Side-chain changes in a minibinder against FabI

The starting design was a 70-residue minibinder that lay against the enoyl-[acyl-carrier-protein] reductase FabI of Pseudomonadota, chiefly through one strand and one helix. All structures, and all effects on binding, were computational judgements drawn from predicted complexes, and none was measured.

Target sequence: MLTPLPVKASKLLHDISSYSFVAMAKACRSMLNPGSALLTLSYLGAERAIPNYNVMGLAKASLEANVRYMANAMGPEGVRVNAISAGPIRTLAASGIKDFRKMLAHCEAVTPIRRTVTIEDVGNSAAFLCSDLSAGISGEVVHVDGGFSIAAMNELELK

Starting binder sequence: DKEPNEIIFRLSGDGIEISPNMKRDPKAIKSVKEVFEELMELAKEAGDEENYNILKESKESFVKKFGDSQ

Modelled complex:
């Protein structure tokens, strides 16, 4: 082991996060009716606030790629597959992380809508993506982050 | 059965949520139980007691809703 235990544990968490969505979807595939929607959720804040962020970033990238491949494979059966990439959300799990409040304040300042998203924002988008209102959306990663992910120029301006 | 299903996957926190209206397919129910067991073993190997317990509870909830597929 060239690194502390957290790096090894983070690699296995990467495998669980990415694997579980695919494995469970395949296992329940024959139980799905036409018009069904599969949705996976990830929280950017939880990933950024946890040590070994780069490992969680790889898990997220793998999960999002799997969303595209699954959407293509299951589309003919009437099944849509999407993901939400959520911005930081204040939660009990995140409240124990040392610099989370500082990170959250920074995100608010640089986010185009000048606030971080809420659990209600994510829940409303999830309801939409699971409903017939989004029947034309599949294989998509929807950023529910107030525009944070496209605002890299604002971060450069704040240096 | 033609009623649409919703499946929302959350790892960590509340576990894996599966719609109770899914078709009862004994082969698929068995496969889902096996996936839970596989994920539990991965969590055990990682020393992740919290996710192991969440997965165990999710599996028990699934079995309660869909029963034994044997």
């Amino acid at each position: 082991m060239l690194t502390p235990l957290p790096v090894k544990a983070s690699k296995l968490l990467h495998d669980i996060s990415s694997y579980s969505f695919v494995a469970m979807a395949k296992a329940c595939r024959s139980m799905l009716n036409p018009g069904s929607a599969l949705l996976t959720l990830s929280y950017l804040g939880a990933e950024r606030a946890i040590p070994n962020y780069n490992v969680m970033g790889l898990a997220k990238a793998s999960l999002e790629a799997n969303v595209r491949y699954m959407a293509n494979a299951m589309g003919p059966e009437g099944v849509r597959v999407n993901a939400i990439s959520a911005g930081p959300i204040r939660t009990l799990a995140a409240s124990g992380i040392k610099d989370f409040r500082k990170m959250l304040a920074h995100c608010e300042a640089v986010t185009p809508i000048r606030r971080t998203v809420t659990i209600e924002d994510v829940g409303n988008s999830a309801a939409f993506l699971c409903s017939d209102l989004s029947a034309g959306i599949s294989g998509e990663v929807v950023h529910v982050d107030g525009g944070f992910s496209i605002a890299a120029m604002n971060e450069l301006e704040l240096k | 059965d033609k009623e649409p299903n919703e499946i929302i996957f959350r790892l960590s926190g509340d576990g894996i949520e599966i719609s109770p209206n899914m078709k009862r397919d004994p082969k698929a129910i068995k496969s889902v139980k096996e996936v839970f067991e596989e994920l539990m073993e991965l969590a055990k190997e990682a020393g992740d007691e919290e996710n192991y317990n969440i997965l165990k509870e999710s599996k028990e909830s699934f079995v309660k809703k869909f029963g034994d597929s044997q």

The binder's first strand paired with a target strand, through backbone hydrogen bonds from I7 to target A37 and L39. Its second helix ran along a target helix, with binder V32, V35 and F36 gathered around target M24. Between these elements, binder M22 and K23 met target M31, and binder D25 hydrogen-bonded to target S30. Each variant was made from, and compared with, the best design so far, termed the reference. Changes always denote binder residues.

(1) P4->R + E6->D + F66->M altered a loop proline with no stable target contact, a strand glutamate resting on target C130, and a third-helix phenylalanine against target M31. The combination was predicted to impair binding. The binder could no longer be placed reliably, and the loss could not be assigned to any one change.

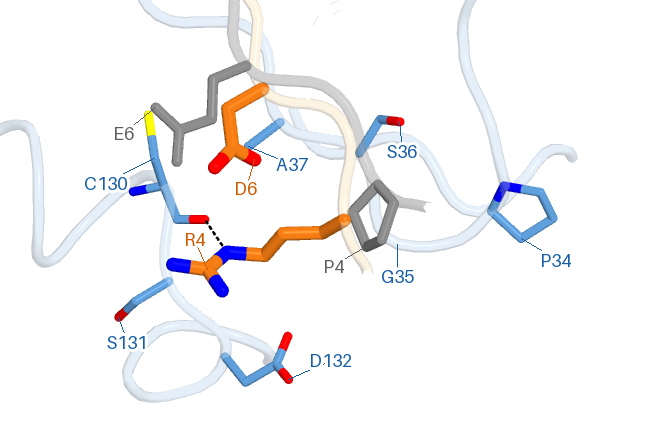
P4->R and E6->D are shown near target P34, G35, S36, A37 and C130, with old side chains gray, new ones orange and target residues blue. In every panel, a dashed line is a polar contact in that particular model; only those that persist from model to model count as bonds in the text.

(2) K2->N replaced a lysine near the amino terminus that made no lasting contact with the target. Predicted binding was essentially unchanged, and the starting design remained the reference. The asparagine also found no steady partner, which probably explained the indifference.

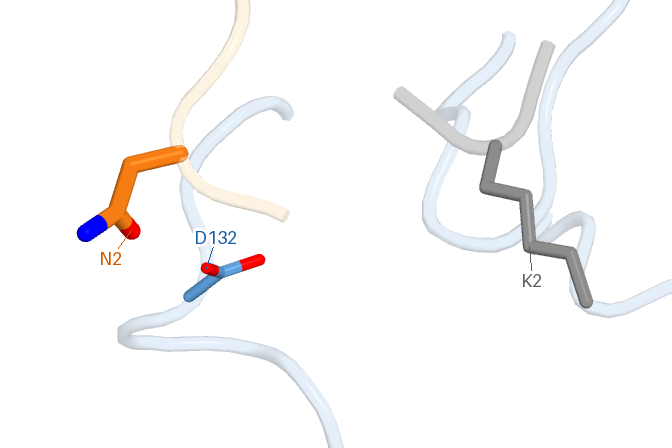
K2->N is shown near target D132, with the old binder laid onto the new pose.

(3) In the second helix, L39->E put an acid in place of a leucine lying against target Y19 and S20. The change was predicted to leave binding about the same and was not kept. The glutamate hydrogen-bonded to target S20, but the binder shifted, parting its E38 from target Y19 and its L42 from target I16. The gain and the losses may have cancelled.

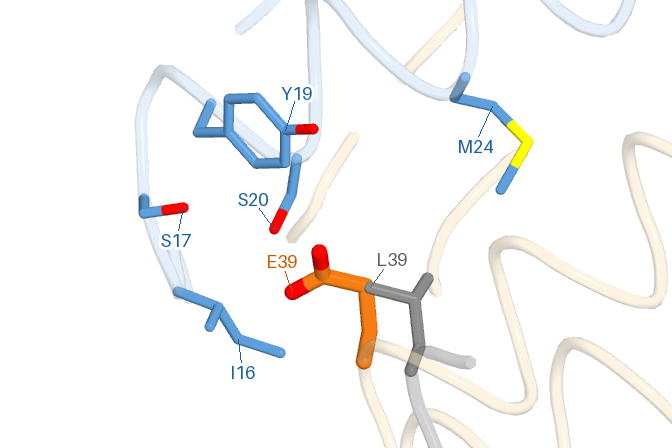
L39->E is shown with target I16, S17, Y19, S20 and M24.

(4) R10->A truncated a loop arginine that leaned on target L41. This was predicted to impair binding, and no dependable pose emerged. Alanine may have been too short to cover the leucine as the aliphatic stem of arginine had.

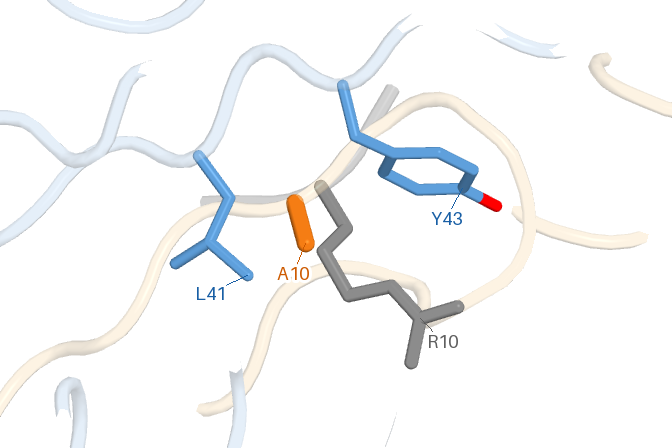
R10->A is shown beside target L41 and Y43.

(5) P4->H changed only the proline, which had no persistent target partner. Binding was predicted to be impaired, with the binder's position left uncertain. Contacts did not explain this, although proline restricts the backbone and may have held the approach to the first strand in a useful shape.

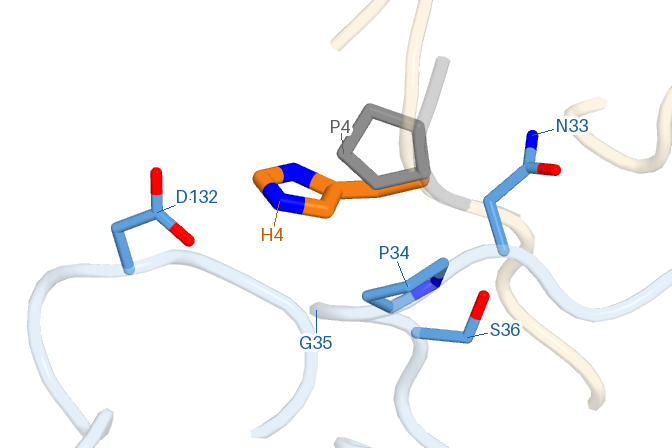
P4->H is shown near target N33, P34, G35, S36 and D132.

(6) D25->S exchanged the loop aspartate that hydrogen-bonded to target S30 for a smaller, neutral residue. The exchange was predicted to impair binding. No trustworthy arrangement was obtained, but serine plausibly lacked the reach or charge to stand in for the carboxylate.

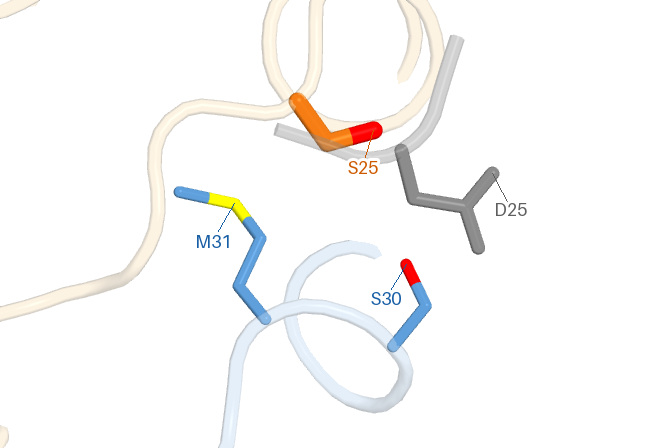
D25->S is shown with target S30 and M31.

(7) L42->M + N51->R replaced a second-helix leucine contacting target I16 and Y19 and a third-helix asparagine that only grazed target L13. Together they were predicted to improve binding, and this variant became the reference. Methionine kept the leucine's partners, while arginine reached target I16. Longer side chains may have covered this hydrophobic patch more fully, though neither change was tested alone.

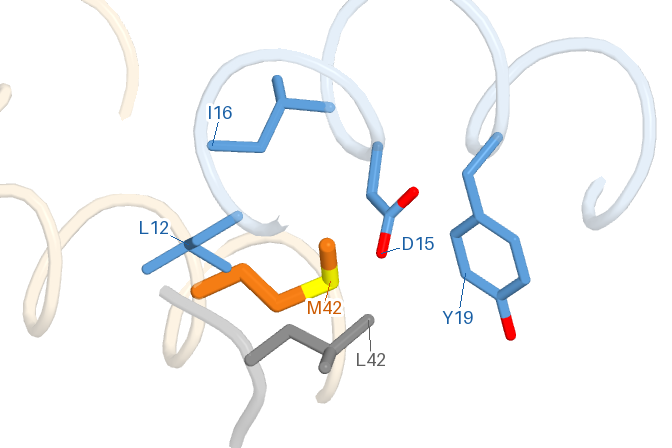
L42->M is shown with target L12, D15, I16 and Y19.

(8) D25->K reversed the charge of the residue bonded to target S30. It was predicted to impair binding severely, and the complex could not be modelled with confidence. Unlike aspartate, lysine cannot accept a side-chain hydrogen bond. Taken with the serine result, this suggested a preference for the carboxylate.

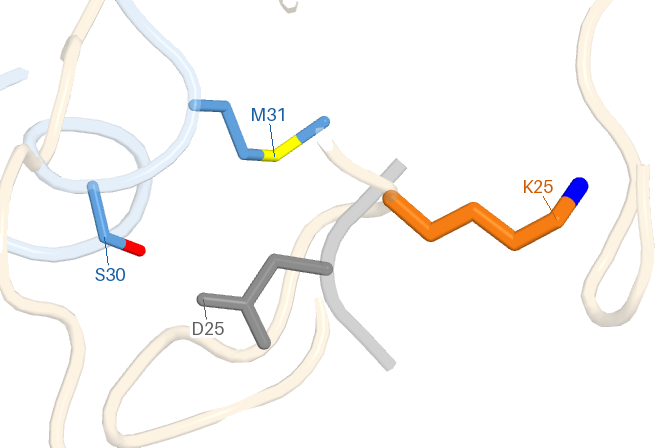
D25->K is shown with target S30 and M31, the variant laid onto the earlier design's pose.

(9) I7->V + R10->E shortened the strand isoleucine, which touched target L32 and L38 and paired with target A37, and reversed the charge beside target L41. The pair was predicted to impair binding and was set aside. Without a reliable pose or separate tests, the cause remained unresolved.

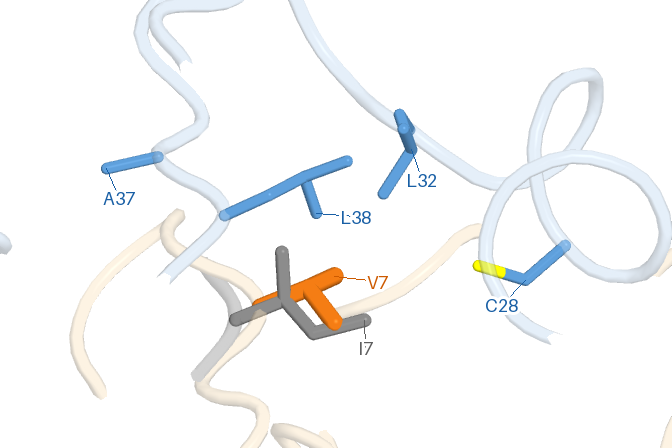
I7->V is shown among target C28, L32, A37 and L38.

(10) E6->Y placed an aromatic ring where the reference's glutamate merely brushed target A37. Little difference in binding was predicted, so the reference stood. The tyrosine settled on target C130, and binder N5 hydrogen-bonded to the backbone of target M31. Binder I7 traded target L32 for C28, and binder F66 left target M31, perhaps offsetting the gains.

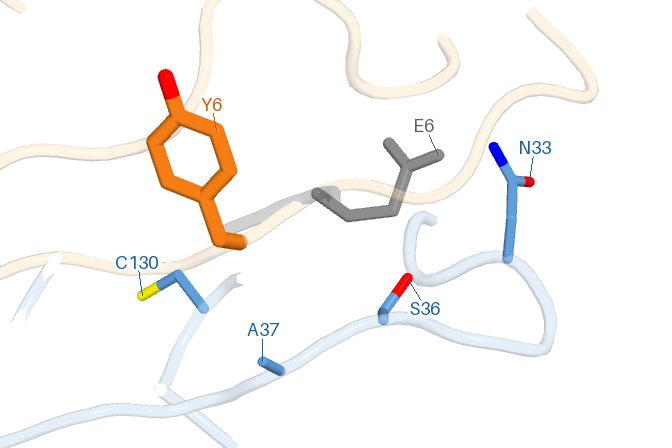
E6->Y is shown with target N33, S36, A37 and C130.

(11) E6->Y + I7->V + R10->E merged the previous two variants, replacing residues that had lain near target A37, against target L32 and L38, and on target L41, respectively. This was predicted to improve binding greatly, and all three changes were carried forward. Binder Y6 covered target C130, V7 fitted against target C28 and L38 while pairing with target A37 and L39, and E10 still reached target L41. Binder F9 gained a backbone hydrogen bond to target T40, and the bond to the target M31 backbone passed from binder K23 to N5. Since neither part had helped separately, the changes appeared to cooperate, possibly by seating the strand more closely.

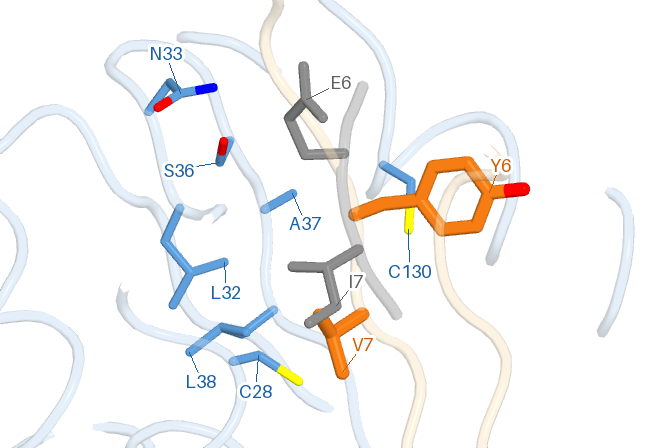
E6->Y and I7->V are shown with target C28, L32, A37, L38 and C130.

(12) D25->K was repeated in the new reference, again removing the partner of target S30. Once more it was predicted to impair binding greatly, leaving no credible placement. The remodelled strand apparently could not compensate for losing the aspartate.

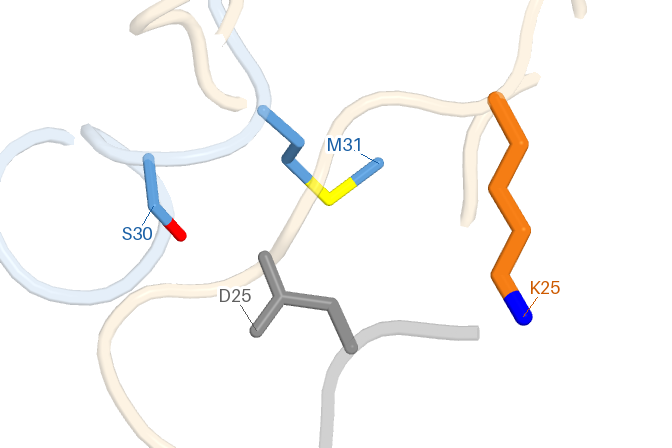
D25->K is shown beside target S30 and M31, with the variant superimposed on the earlier design's pose.

(13) L11->I substituted an isomer for the loop leucine touching target I16. Binding was predicted to improve, making this the reference. Isoleucine contacted both I16 and S20 of the target, binder E10 formed a salt bridge with target K60, and the binder's own I16 met target M24, although binder F9 left target F21. Branching nearer the backbone may have steadied the loop and oriented the neighbouring glutamate.

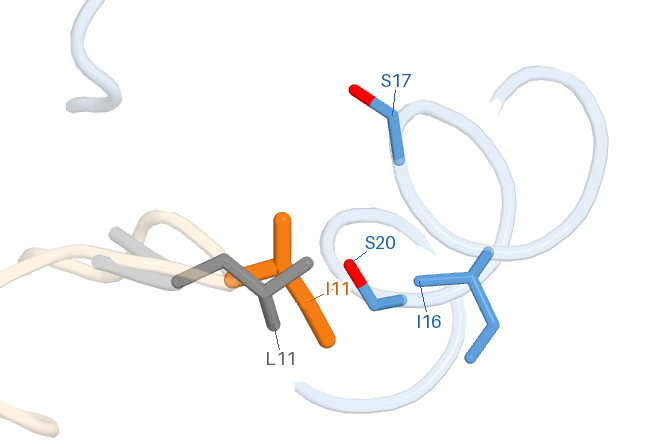
L11->I is shown with target I16, S17 and S20.

(14) I8->L made the opposite swap at a strand position lying against target L39 and C130. It was predicted to impair binding markedly. Leucine retained target L39 but lost C130, the binder moved, and its F9 gave up the bond to target T40. Beta-branched residues favor extended backbones, so isoleucine probably supported the strand as well as fitting this surface.

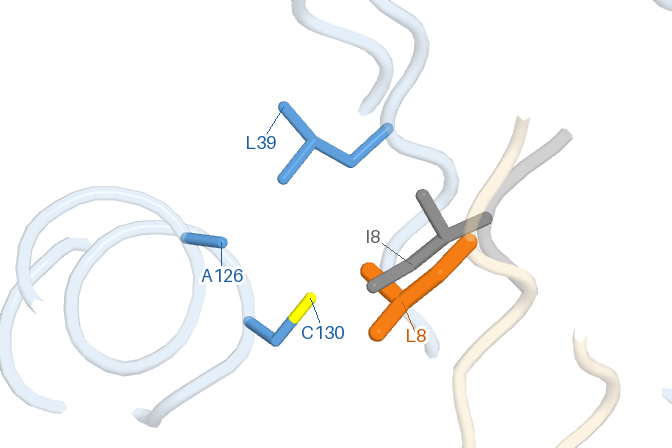
I8->L is shown with target L39, A126 and C130.

(15) K33->I introduced a hydrophobic residue at a second-helix position with no sustained target contact. The change was predicted to impair binding strongly. Isoleucine likewise stayed clear of the target, yet contacts rearranged elsewhere, and the bridge from binder E10 to target K60 disappeared. No direct contact accounted for this; a beta-branched residue may have disturbed the helix.

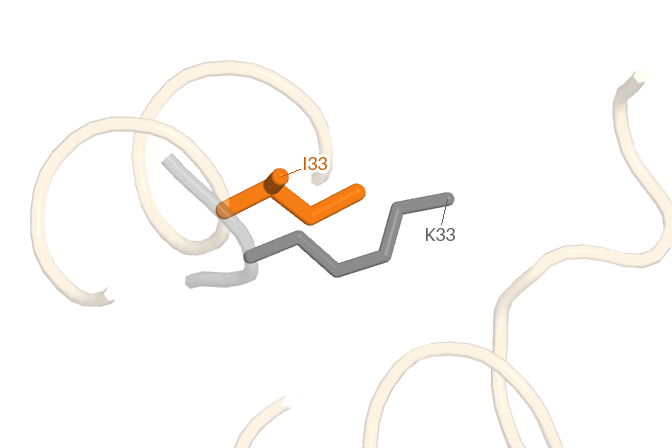
K33->I is shown with no target residue close enough to be drawn.

(16) K2->D + V7->L altered a lysine that now rested on target N33 and the valine against target C28 and L38. A large impairment of binding was predicted. Aspartate scarcely reached target N33, whereas leucine preserved the strand pairing and the valine's contacts and extended to target M24. Crowding beside the strand or a loosened terminus could have been responsible, but the two were not separated.

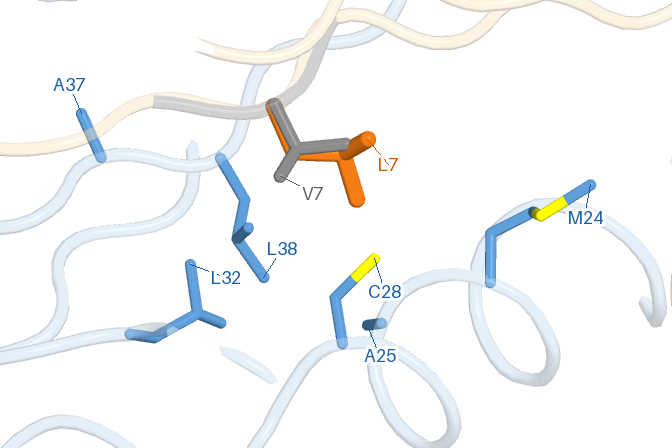
V7->L is shown among target M24, A25, C28, L32, A37 and L38.

(17) A28->F + A43->W enlarged two second-helix alanines, the first in glancing contact with target A27, S30 and M31, the second with target L12 and I16. The variant was predicted to impair binding substantially. Phenylalanine lay on target C28 and M31 and tryptophan on target L12, L13 and I16, but binder F9 lost target S20 and the bridge to target K60 broke. One or both rings may have made local contacts at the expense of the wider fit.

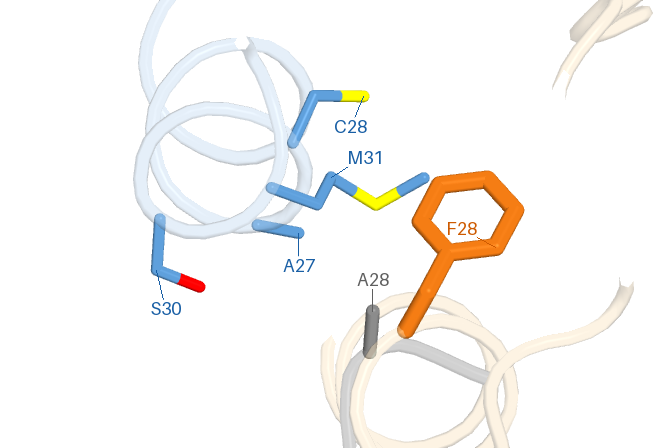
A28->F is shown with target A27, C28, S30 and M31.

(18) K2->Q + E3->A neutralized two residues that engaged target N33, the lysine by contact and the glutamate by a backbone hydrogen bond. These changes were predicted to impair binding sharply. Neither replacement held on to the target, the pose shifted, and binder N5 and V7 lost target M31 and C28, respectively. Although K2->N had been tolerated earlier, the terminus seemed by now to help position the strand.

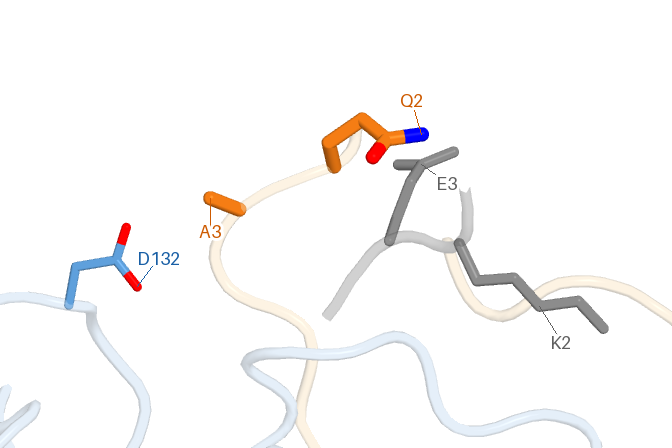
K2->Q and E3->A are shown near target D132, with the old binder laid onto the new pose.

The best design overall was variant 13, carrying E6->Y + I7->V + R10->E + L11->I + L42->M + N51->R. It was predicted to bind far better than the starting design, and its interface was modelled confidently.

Final binder sequence: DKEPNYVIFEISGDGIEISPNMKRDPKAIKSVKEVFEELMEMAKEAGDEERYNILKESKESFVKKFGDSQ

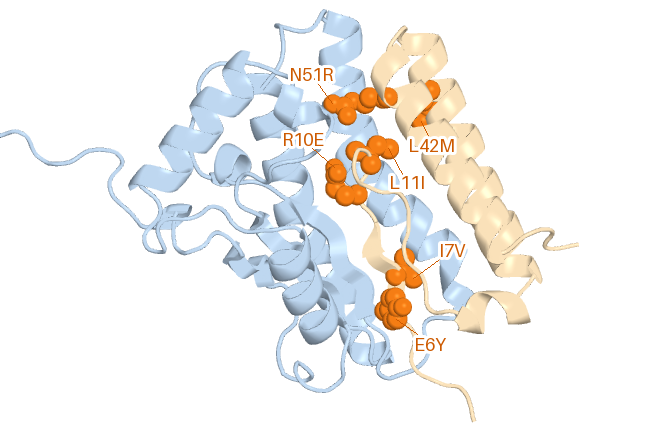
The whole final complex is shown with the target pale blue, the binder pale orange and the side chains that differ from the start as orange spheres.

The predictions favored a binder strand paired with target A37 to T40. It carried tyrosine at position 6 over target C130, a compact valine at 7 against target C28 and L38, and isoleucine at 8 against target L39 and C130. In the following loop, glutamate at 10 reached target L41 and K60, and isoleucine at 11 met target I16 and S20. The changes at 6, 7 and 10 helped only in combination. Along the target helix, the favored design kept hydrophobic binder V32, V35 and F36 around target M24, with the long side chains of binder M42 and R51, introduced together, near target L13, I16 and Y19. At the edges, the predictions favored aspartate at 25 for target S30, proline at 4, and an amino terminus engaged with target N33.

They disfavored serine or lysine at binder position 25, alanine at 10, histidine at 4, leucine at 8 and isoleucine at 33, even though the last lay outside the interface. Leucine at 7 with aspartate at 2, and paired aromatic rings at 28 and 43, also fared poorly, suggesting that extra bulk was worth less against this target than a well-seated strand.